User: How can a small helical binder grip a patch that mixes charged side chains, nonpolar ones and exposed backbone? My target is the probable GTP-binding protein EngB from Xanthomonas oryzae pv. oryzae.

Target sequence: MSLLIEQARYHLSAHNARQLPDDGGYEVAFAGRSNAGKSSALNALTRQNALARVSKTPGRTQQLVFFQIQPERYLVDLPGYGYAKVPQDLQAHWQAFIDRYFRTREALRGLVVVMDIRHPLKDYDLQMLGYAAERGLPAHGLLTKADKLGRGQQMQTLQKVKKEVTSRFGDSVTVQTYSGQSRQGVDELRGIVGGWLGLIAEPLAEH

Starting minibinder: DAELERQMAEFKNWLVEQVNKLFPNAQDDDEGERMQAFLDRVHAVMASGKLSVPGLYDFAEALLAEFRAQ

Here is the predicted structure of the unmutated complex.
Amino acid sequence: MSLLIEQARYHLSAHNARQLPDDGGYEVAFAGRSNAGKSSALNALTRQNALARVSKTPGRTQQLVFFQIQPERYLVDLPGYGYAKVPQDLQAHWQAFIDRYFRTREALRGLVVVMDIRHPLKDYDLQMLGYAAERGLPAHGLLTKADKLGRGQQMQTLQKVKKEVTSRFGDSVTVQTYSGQSRQGVDELRGIVGGWLGLIAEPLAEH
Amino acid sequence: DAELERQMAEFKNWLVEQVNKLFPNAQDDDEGERMQAFLDRVHAVMASGKLSVPGLYDFAEALLAEFRAQ
């Protein structure tokens, strides 16, 4: 299962609903504030150092980037919030697109919210988790850059975040610590994402 | 335009393969910085919008050769 995610390849970038792939598949979205470590998390998850960076459409900060692991099985990189300044009207149009994506996209099977462990559960993070909760969509909080904290601090922050997400959203939100640099937590994330995508480690590929 | 999107996707996936070969230990600080420098230059050219897809291949091949010679 975990090795299947390493097969991820760039598929397409969508700037509007017409450009989305067919809605009959399975996809997992990755959200995160700028500098939360989303690209590093995706690169570690796929074990491809350049995949997220190479795949962006240059000059466009507002795009959904689809990576294909298997036919109709995607990782979806949502644009970062607060990363680059954009005109207010473009921001509003993009927020409406993201809102509609979360409300209507049948293929969407889970949401990973990437947060820097030193600054968890900011307004953007709570907004994304709220989208998942409103739809009954499973969500997973990824507390990145765990290597920046000592083990005691990591566990303390993890327990505090778990308590707050359970209080706000119930048991539908799970949380882990993670480091793209040290690869701490990569196997756990792969298991969750692979399960949501319905990835099958087909015995034929291994036999 | 579907053809252009497909060609761009092929280029991006080819480039990822080349970057993985050229910088197999990009988690090391020195090699990671070299990988970042390579990607910054490619991304800047892509952002310019001035090259066709064949032109991007030509540029990337020349840049790969430059980094290999270092």

Advisor: It has to cover nonpolar surface while replacing the hydrogen bonds that polar groups lose as water leaves. All structures and outcomes here are computed, and none rests on experiment.

User: What does Val16→Thr/Val19→Ala do to the binder?

Advisor: In helix 1, Val16 touches target Leu51 and Val54, and Val19 touches target Ala50. Predicted binding is improved, making this the current lead. Thr16 sits against Ala50 and Leu51, Ala19 only grazes Ala50, and binder Asn20 gains hydrogen bonds to target Gln48 and the Ala50 backbone. The helix may settle better, though neither substitution is isolated.

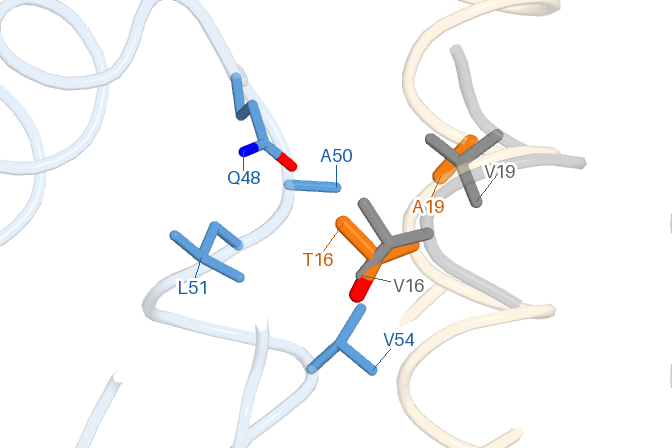
Val16→Thr/Val19→Ala near target Gln48, Ala50, Leu51 and Val54, with old side chains gray, new ones orange and target residues blue. The close-ups each come from a single predicted structure, whose polar contacts are dashed; the text goes by what most predictions agree on, which may be fewer bonds.

User: And Thr16→Val/Val45→Ala?

Advisor: Thr16 contacts target Ala50 and Leu51, while Val45 in helix 2 has no lasting target contact. This variant ranks worse and is dropped. Val16 returns to Leu51 and Val54, and binder Asn20 and His43 lose hydrogen bonds to target Gln48 and the Val54 backbone, respectively. Threonine may suit these polar surroundings better, but Ala45 could also matter.

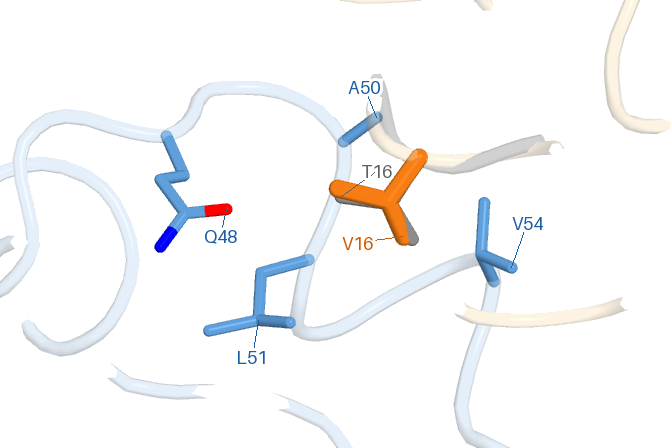
Thr16→Val beside target Gln48, Ala50, Leu51 and Val54.

User: What about Asn20→Asp?

Advisor: Asn20 in helix 1 hydrogen-bonds to target Gln48 and the backbone of Asn49 and Ala50. The substitution is computed to be slightly favorable and is kept. Asp20 retains the backbone bonds and still touches Gln48, without bonding to it. A carboxylate is plausibly a better acceptor for backbone NH groups.

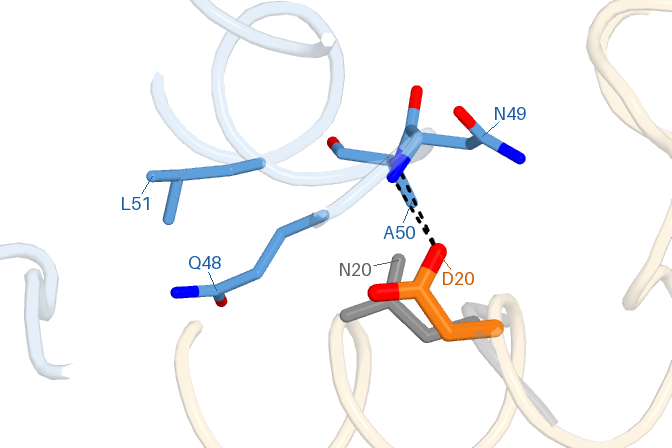
Asn20→Asp with target Gln48, Asn49, Ala50 and Leu51.

User: How does Gln18→Gly/Gln36→Asn/Ala37→Ser/His43→Gln fare?

Advisor: Gln18 and Ala37 lie outside the interface. In helix 2, Gln36 touches target Arg53, while His43 hydrogen-bonds to target Arg53 and Val54 and touches Pro58. Predicted binding is essentially unchanged, so the current lead stays. Asn36 and Gln43 both hydrogen-bond to Arg53, but position 43 loses Val54 and Pro58. Gains and losses may cancel.

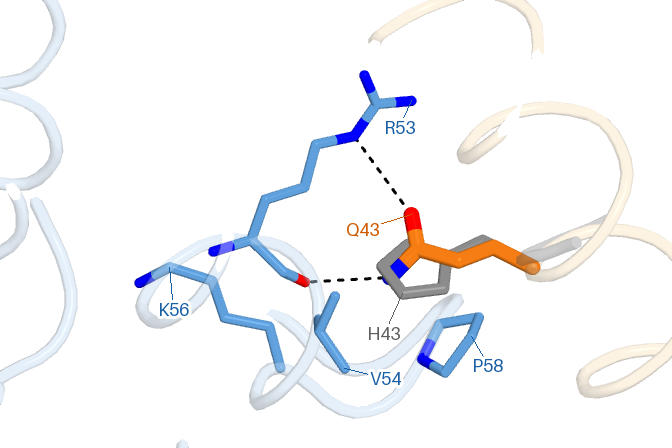
His43→Gln near target Arg53, Val54, Lys56 and Pro58.

User: And just Gln36→Asn/His43→Gln?

Advisor: Again, both old residues contact target Arg53, with His43 also reaching Val54 and Pro58. The pair ranks slightly better and becomes the current lead. Asn36 scarcely meets Arg53, while Gln43 bonds to its side chain and backbone. These contacts do not explain the gain.

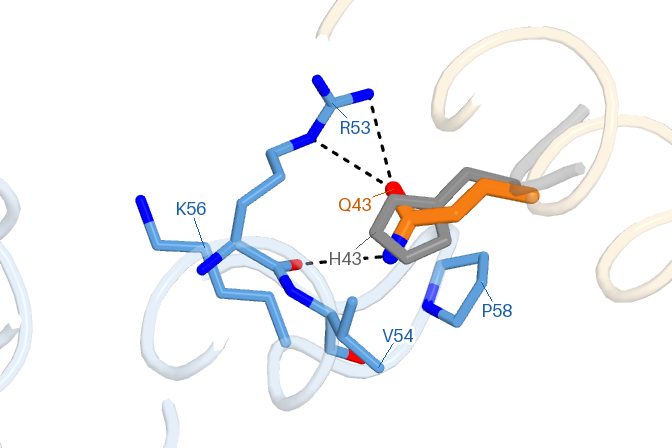
His43→Gln beside target Arg53, Val54, Lys56 and Pro58.

User: What does Gln18→Gly do alone?

Advisor: Gln18 in helix 1 has no regular target partner. The calculation slightly disfavors the substitution, so glutamine stays. Gly18 has no partner either, although the binder's Asn36 backbone gains a hydrogen bond to target Arg53. Glycine's flexibility may destabilize the helix.

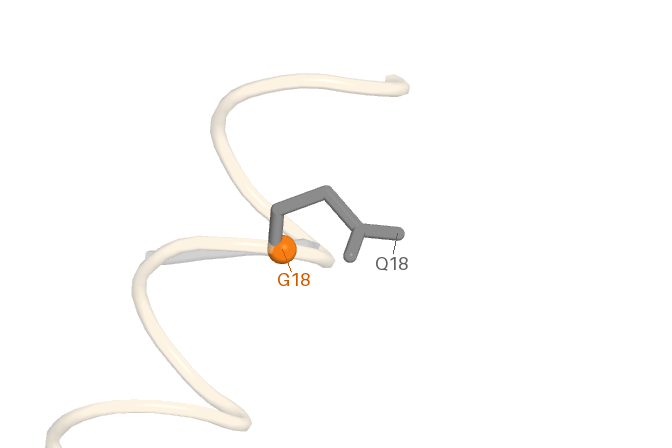
Gln18→Gly, with no target residue near enough to draw.

User: What about Ala9→Phe/Thr16→Val?

Advisor: Ala9 in helix 1 rests against target Tyr10, and Thr16 against target Ala50 and Leu51. This is a far poorer predicted binder and is set aside. Phe9 still meets Tyr10 and Val16 adds Gln48 and Val54, but binder Gln27 and Gln43 lose hydrogen bonds to target Asn49 and the Arg53 backbone, respectively. Added nonpolar bulk may shift the binder off its polar contacts.

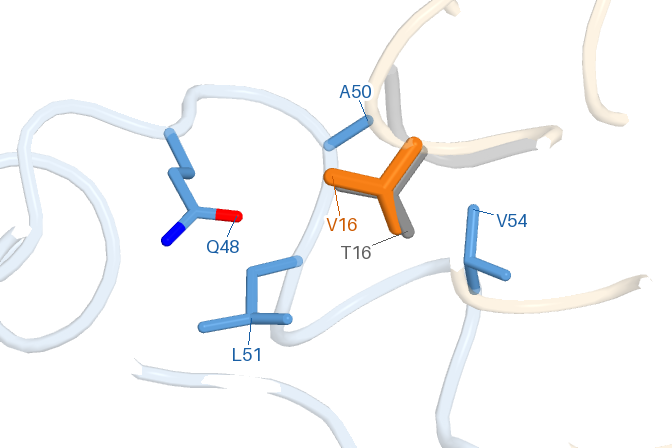
Thr16→Val among target Gln48, Ala50, Leu51 and Val54.

User: And Asn36→Gly?

Advisor: Asn36 only brushes target Arg53. The variant ranks about the same, and asparagine is retained. Gly36 is equally peripheral, suggesting that this side chain contributes little.

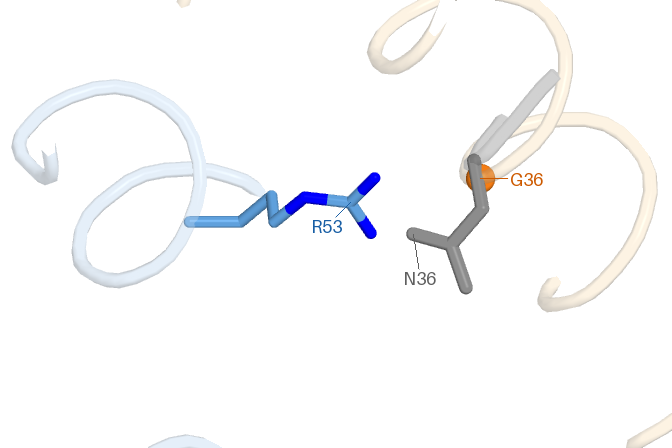
Asn36→Gly near target Arg53.

User: What happens with Leu15→Ile/Asp40→Tyr?

Advisor: Leu15 in helix 1 touches target Val54, and Asp40 in helix 2 forms a salt bridge with target Arg53. Predicted binding is greatly reduced, so neither substitution is kept. Ile15 still touches Val54, but Tyr40 hardly reaches Arg53. Target Arg9 also switches its salt bridge from binder Glu17 to Glu10. Losing the Asp40 charge pair is a likely cause, though β-branched isoleucine may also strain the helix.

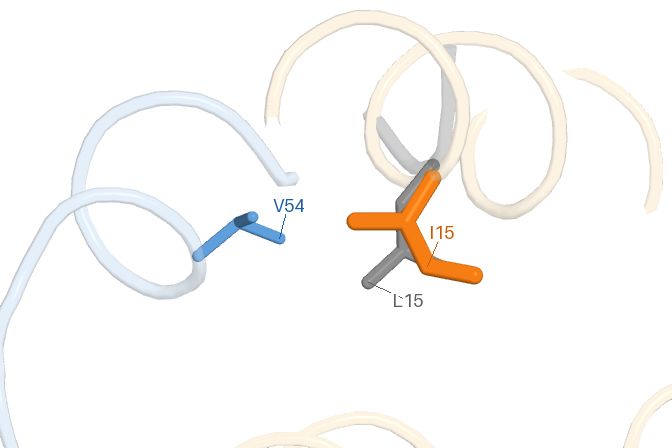
Leu15→Ile beside target Val54.

User: How about Glu17→Trp/Met35→Phe?

Advisor: Glu17 in helix 1 pairs with target Arg9, and Met35 in helix 2 lies against target Asn49 and Ala50. The variant is computed to be unfavorable and is discarded. Trp17 finds no stable target contact. Phe35 keeps methionine's partners, but binder Ala26 and Gln27 lose Asn49. The missing salt bridge, crowding by the phenyl ring, or both could be responsible.

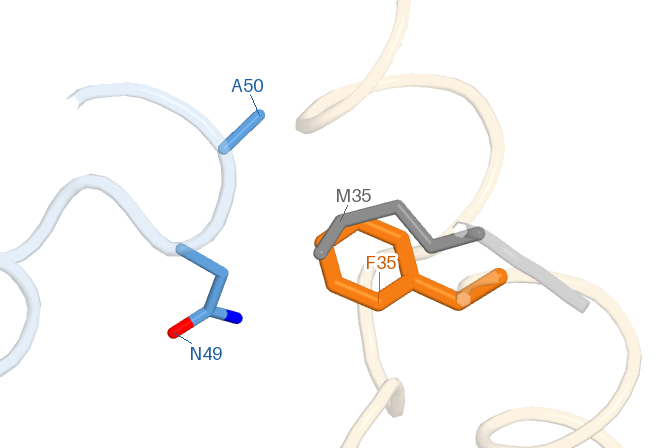
Met35→Phe with target Asn49 and Ala50.

User: And Ala26→His?

Advisor: Ala26, in the loop after helix 1, touches target Asn49. This variant ranks far worse, so alanine remains. His26 hydrogen-bonds to Asn49, while binder Gln27 moves from Asn49 to the backbone of target Gln181. Binder Met35 also loses Asn49, and Glu17 loses its salt bridge. The larger side chain apparently disrupts more than its new bond repays.

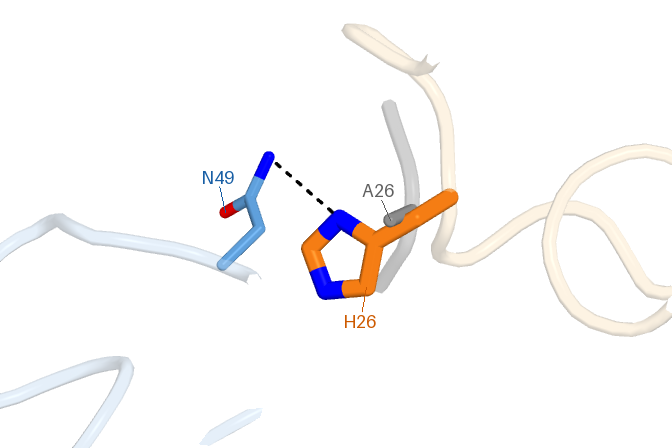
Ala26→His beside target Asn49.

User: What does Gln7→Arg/Ala37→Ser/Asp58→Ala/Phe67→Trp do?

Advisor: These residues are spread over all three helices, and none consistently touches the target. The calculation favors the variant, which becomes the current lead. The new side chains also stay off the interface, so contacts offer no explanation. Helix packing or a less negative net charge might contribute, but no single substitution can be credited.

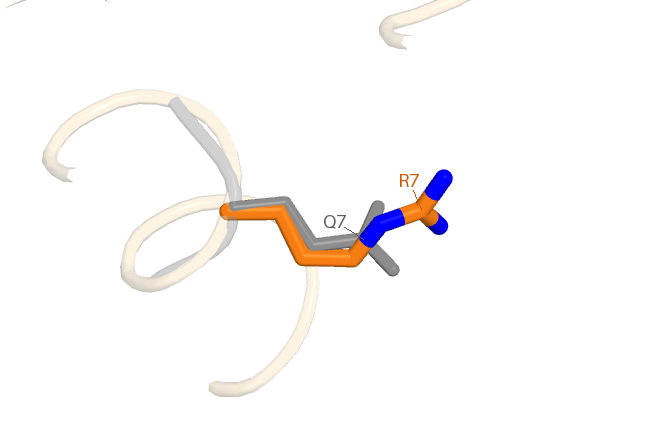
Gln7→Arg, with no target residue close enough to show.

User: What about Asp20→Val/Leu39→Glu/Asp40→Trp/Gln43→Phe?

Advisor: Asp20 bonds to the target backbone at Asn49 and Ala50, and Gln43 at Arg53 and Val54. Leu39 in helix 2 leans on those last two residues, and Asp40 pairs with Arg53. Predicted binding is sharply reduced, and the current lead stands. The variant cannot be placed reliably, so its contacts are unknown. Removing polar anchors while adding charge at a packing position probably undermines the interface.

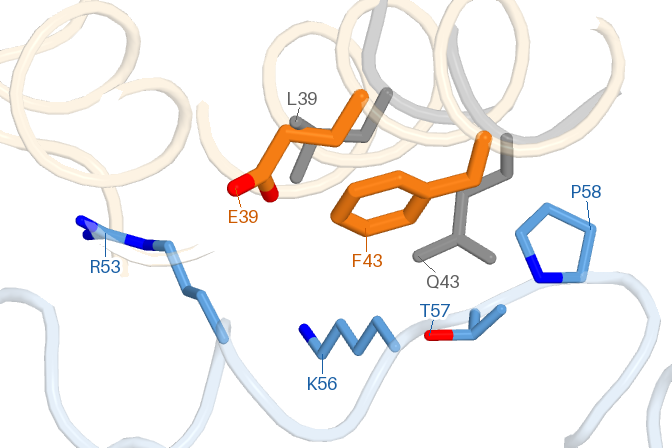
Leu39→Glu/Gln43→Phe near target Arg53, Lys56, Thr57 and Pro58, with the old binder overlaid on the new pose.

User: And Gln43→Met?

Advisor: Gln43 hydrogen-bonds to the backbone of target Arg53 and Val54 and touches Pro58. Predicted binding is about unchanged, so glutamine stays. Met43 nestles against Val54 and Pro58, and binder Asn36 and Leu39 gain contacts with target Arg53 and Ala50, respectively. Packing seems to compensate for the lost hydrogen bonds.

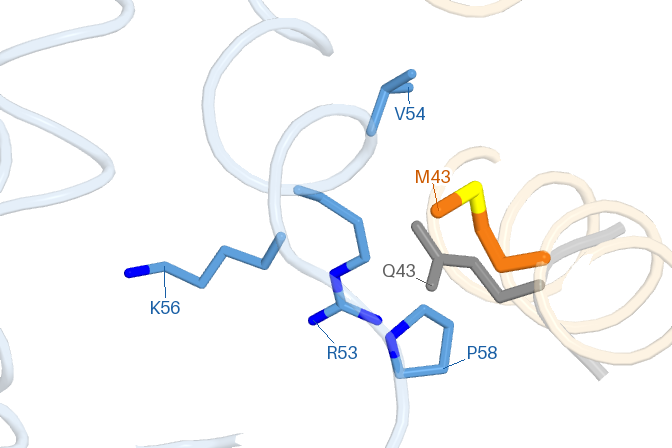
Gln43→Met near target Arg53, Val54, Lys56 and Pro58.

User: Which design is best overall, and what does this target want?

Advisor: The best carries Gln7→Arg/Val16→Thr/Val19→Ala/Asn20→Asp/Gln36→Asn/Ala37→Ser/His43→Gln/Asp58→Ala/Phe67→Trp. It ranks far better than the start, with a confidently predicted interface.

Final sequence: DAELERRMAEFKNWLTEQADKLFPNAQDDDEGERMNSFLDRVQAVMASGKLSVPGLYAFAEALLAEWRAQ

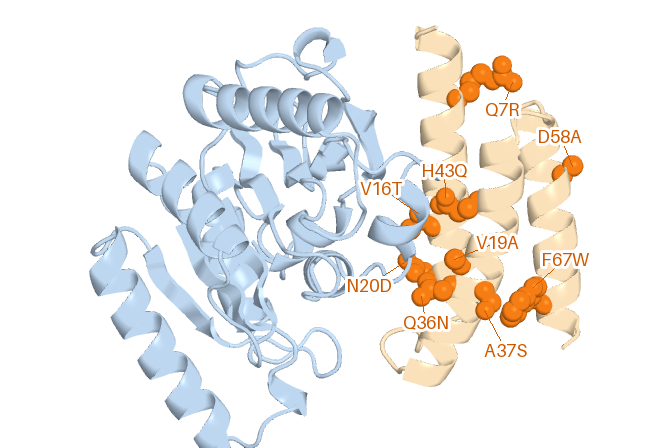
The final complex, with the target pale blue, the binder pale orange and side chains that differ from the start as orange spheres.

The predictions favor acidic anchors on the binder: Asp40 for target Arg53, Glu17 for target Arg9, and Asp20 for the target backbone at Asn49 and Ala50. They also favor threonine at binder position 16 alongside a small Ala19. Binder Ala9, Lys12 and Asn13 cover target Tyr10, aliphatic Leu15 and Leu39 cover target Val54, and Ala26, Gln27 and Met35 surround target Asn49. Binder position 43 accepts glutamine or methionine, and position 36 needs little side chain.

The calculations disfavor histidine at 26 and, mildly, glycine at 18. Variants with aromatics at 9, 17, 35 or 40 also rank worse, although each carries other substitutions. Above all, avoid bulk that gains a local contact at the expense of the modelled salt bridges and hydrogen bonds.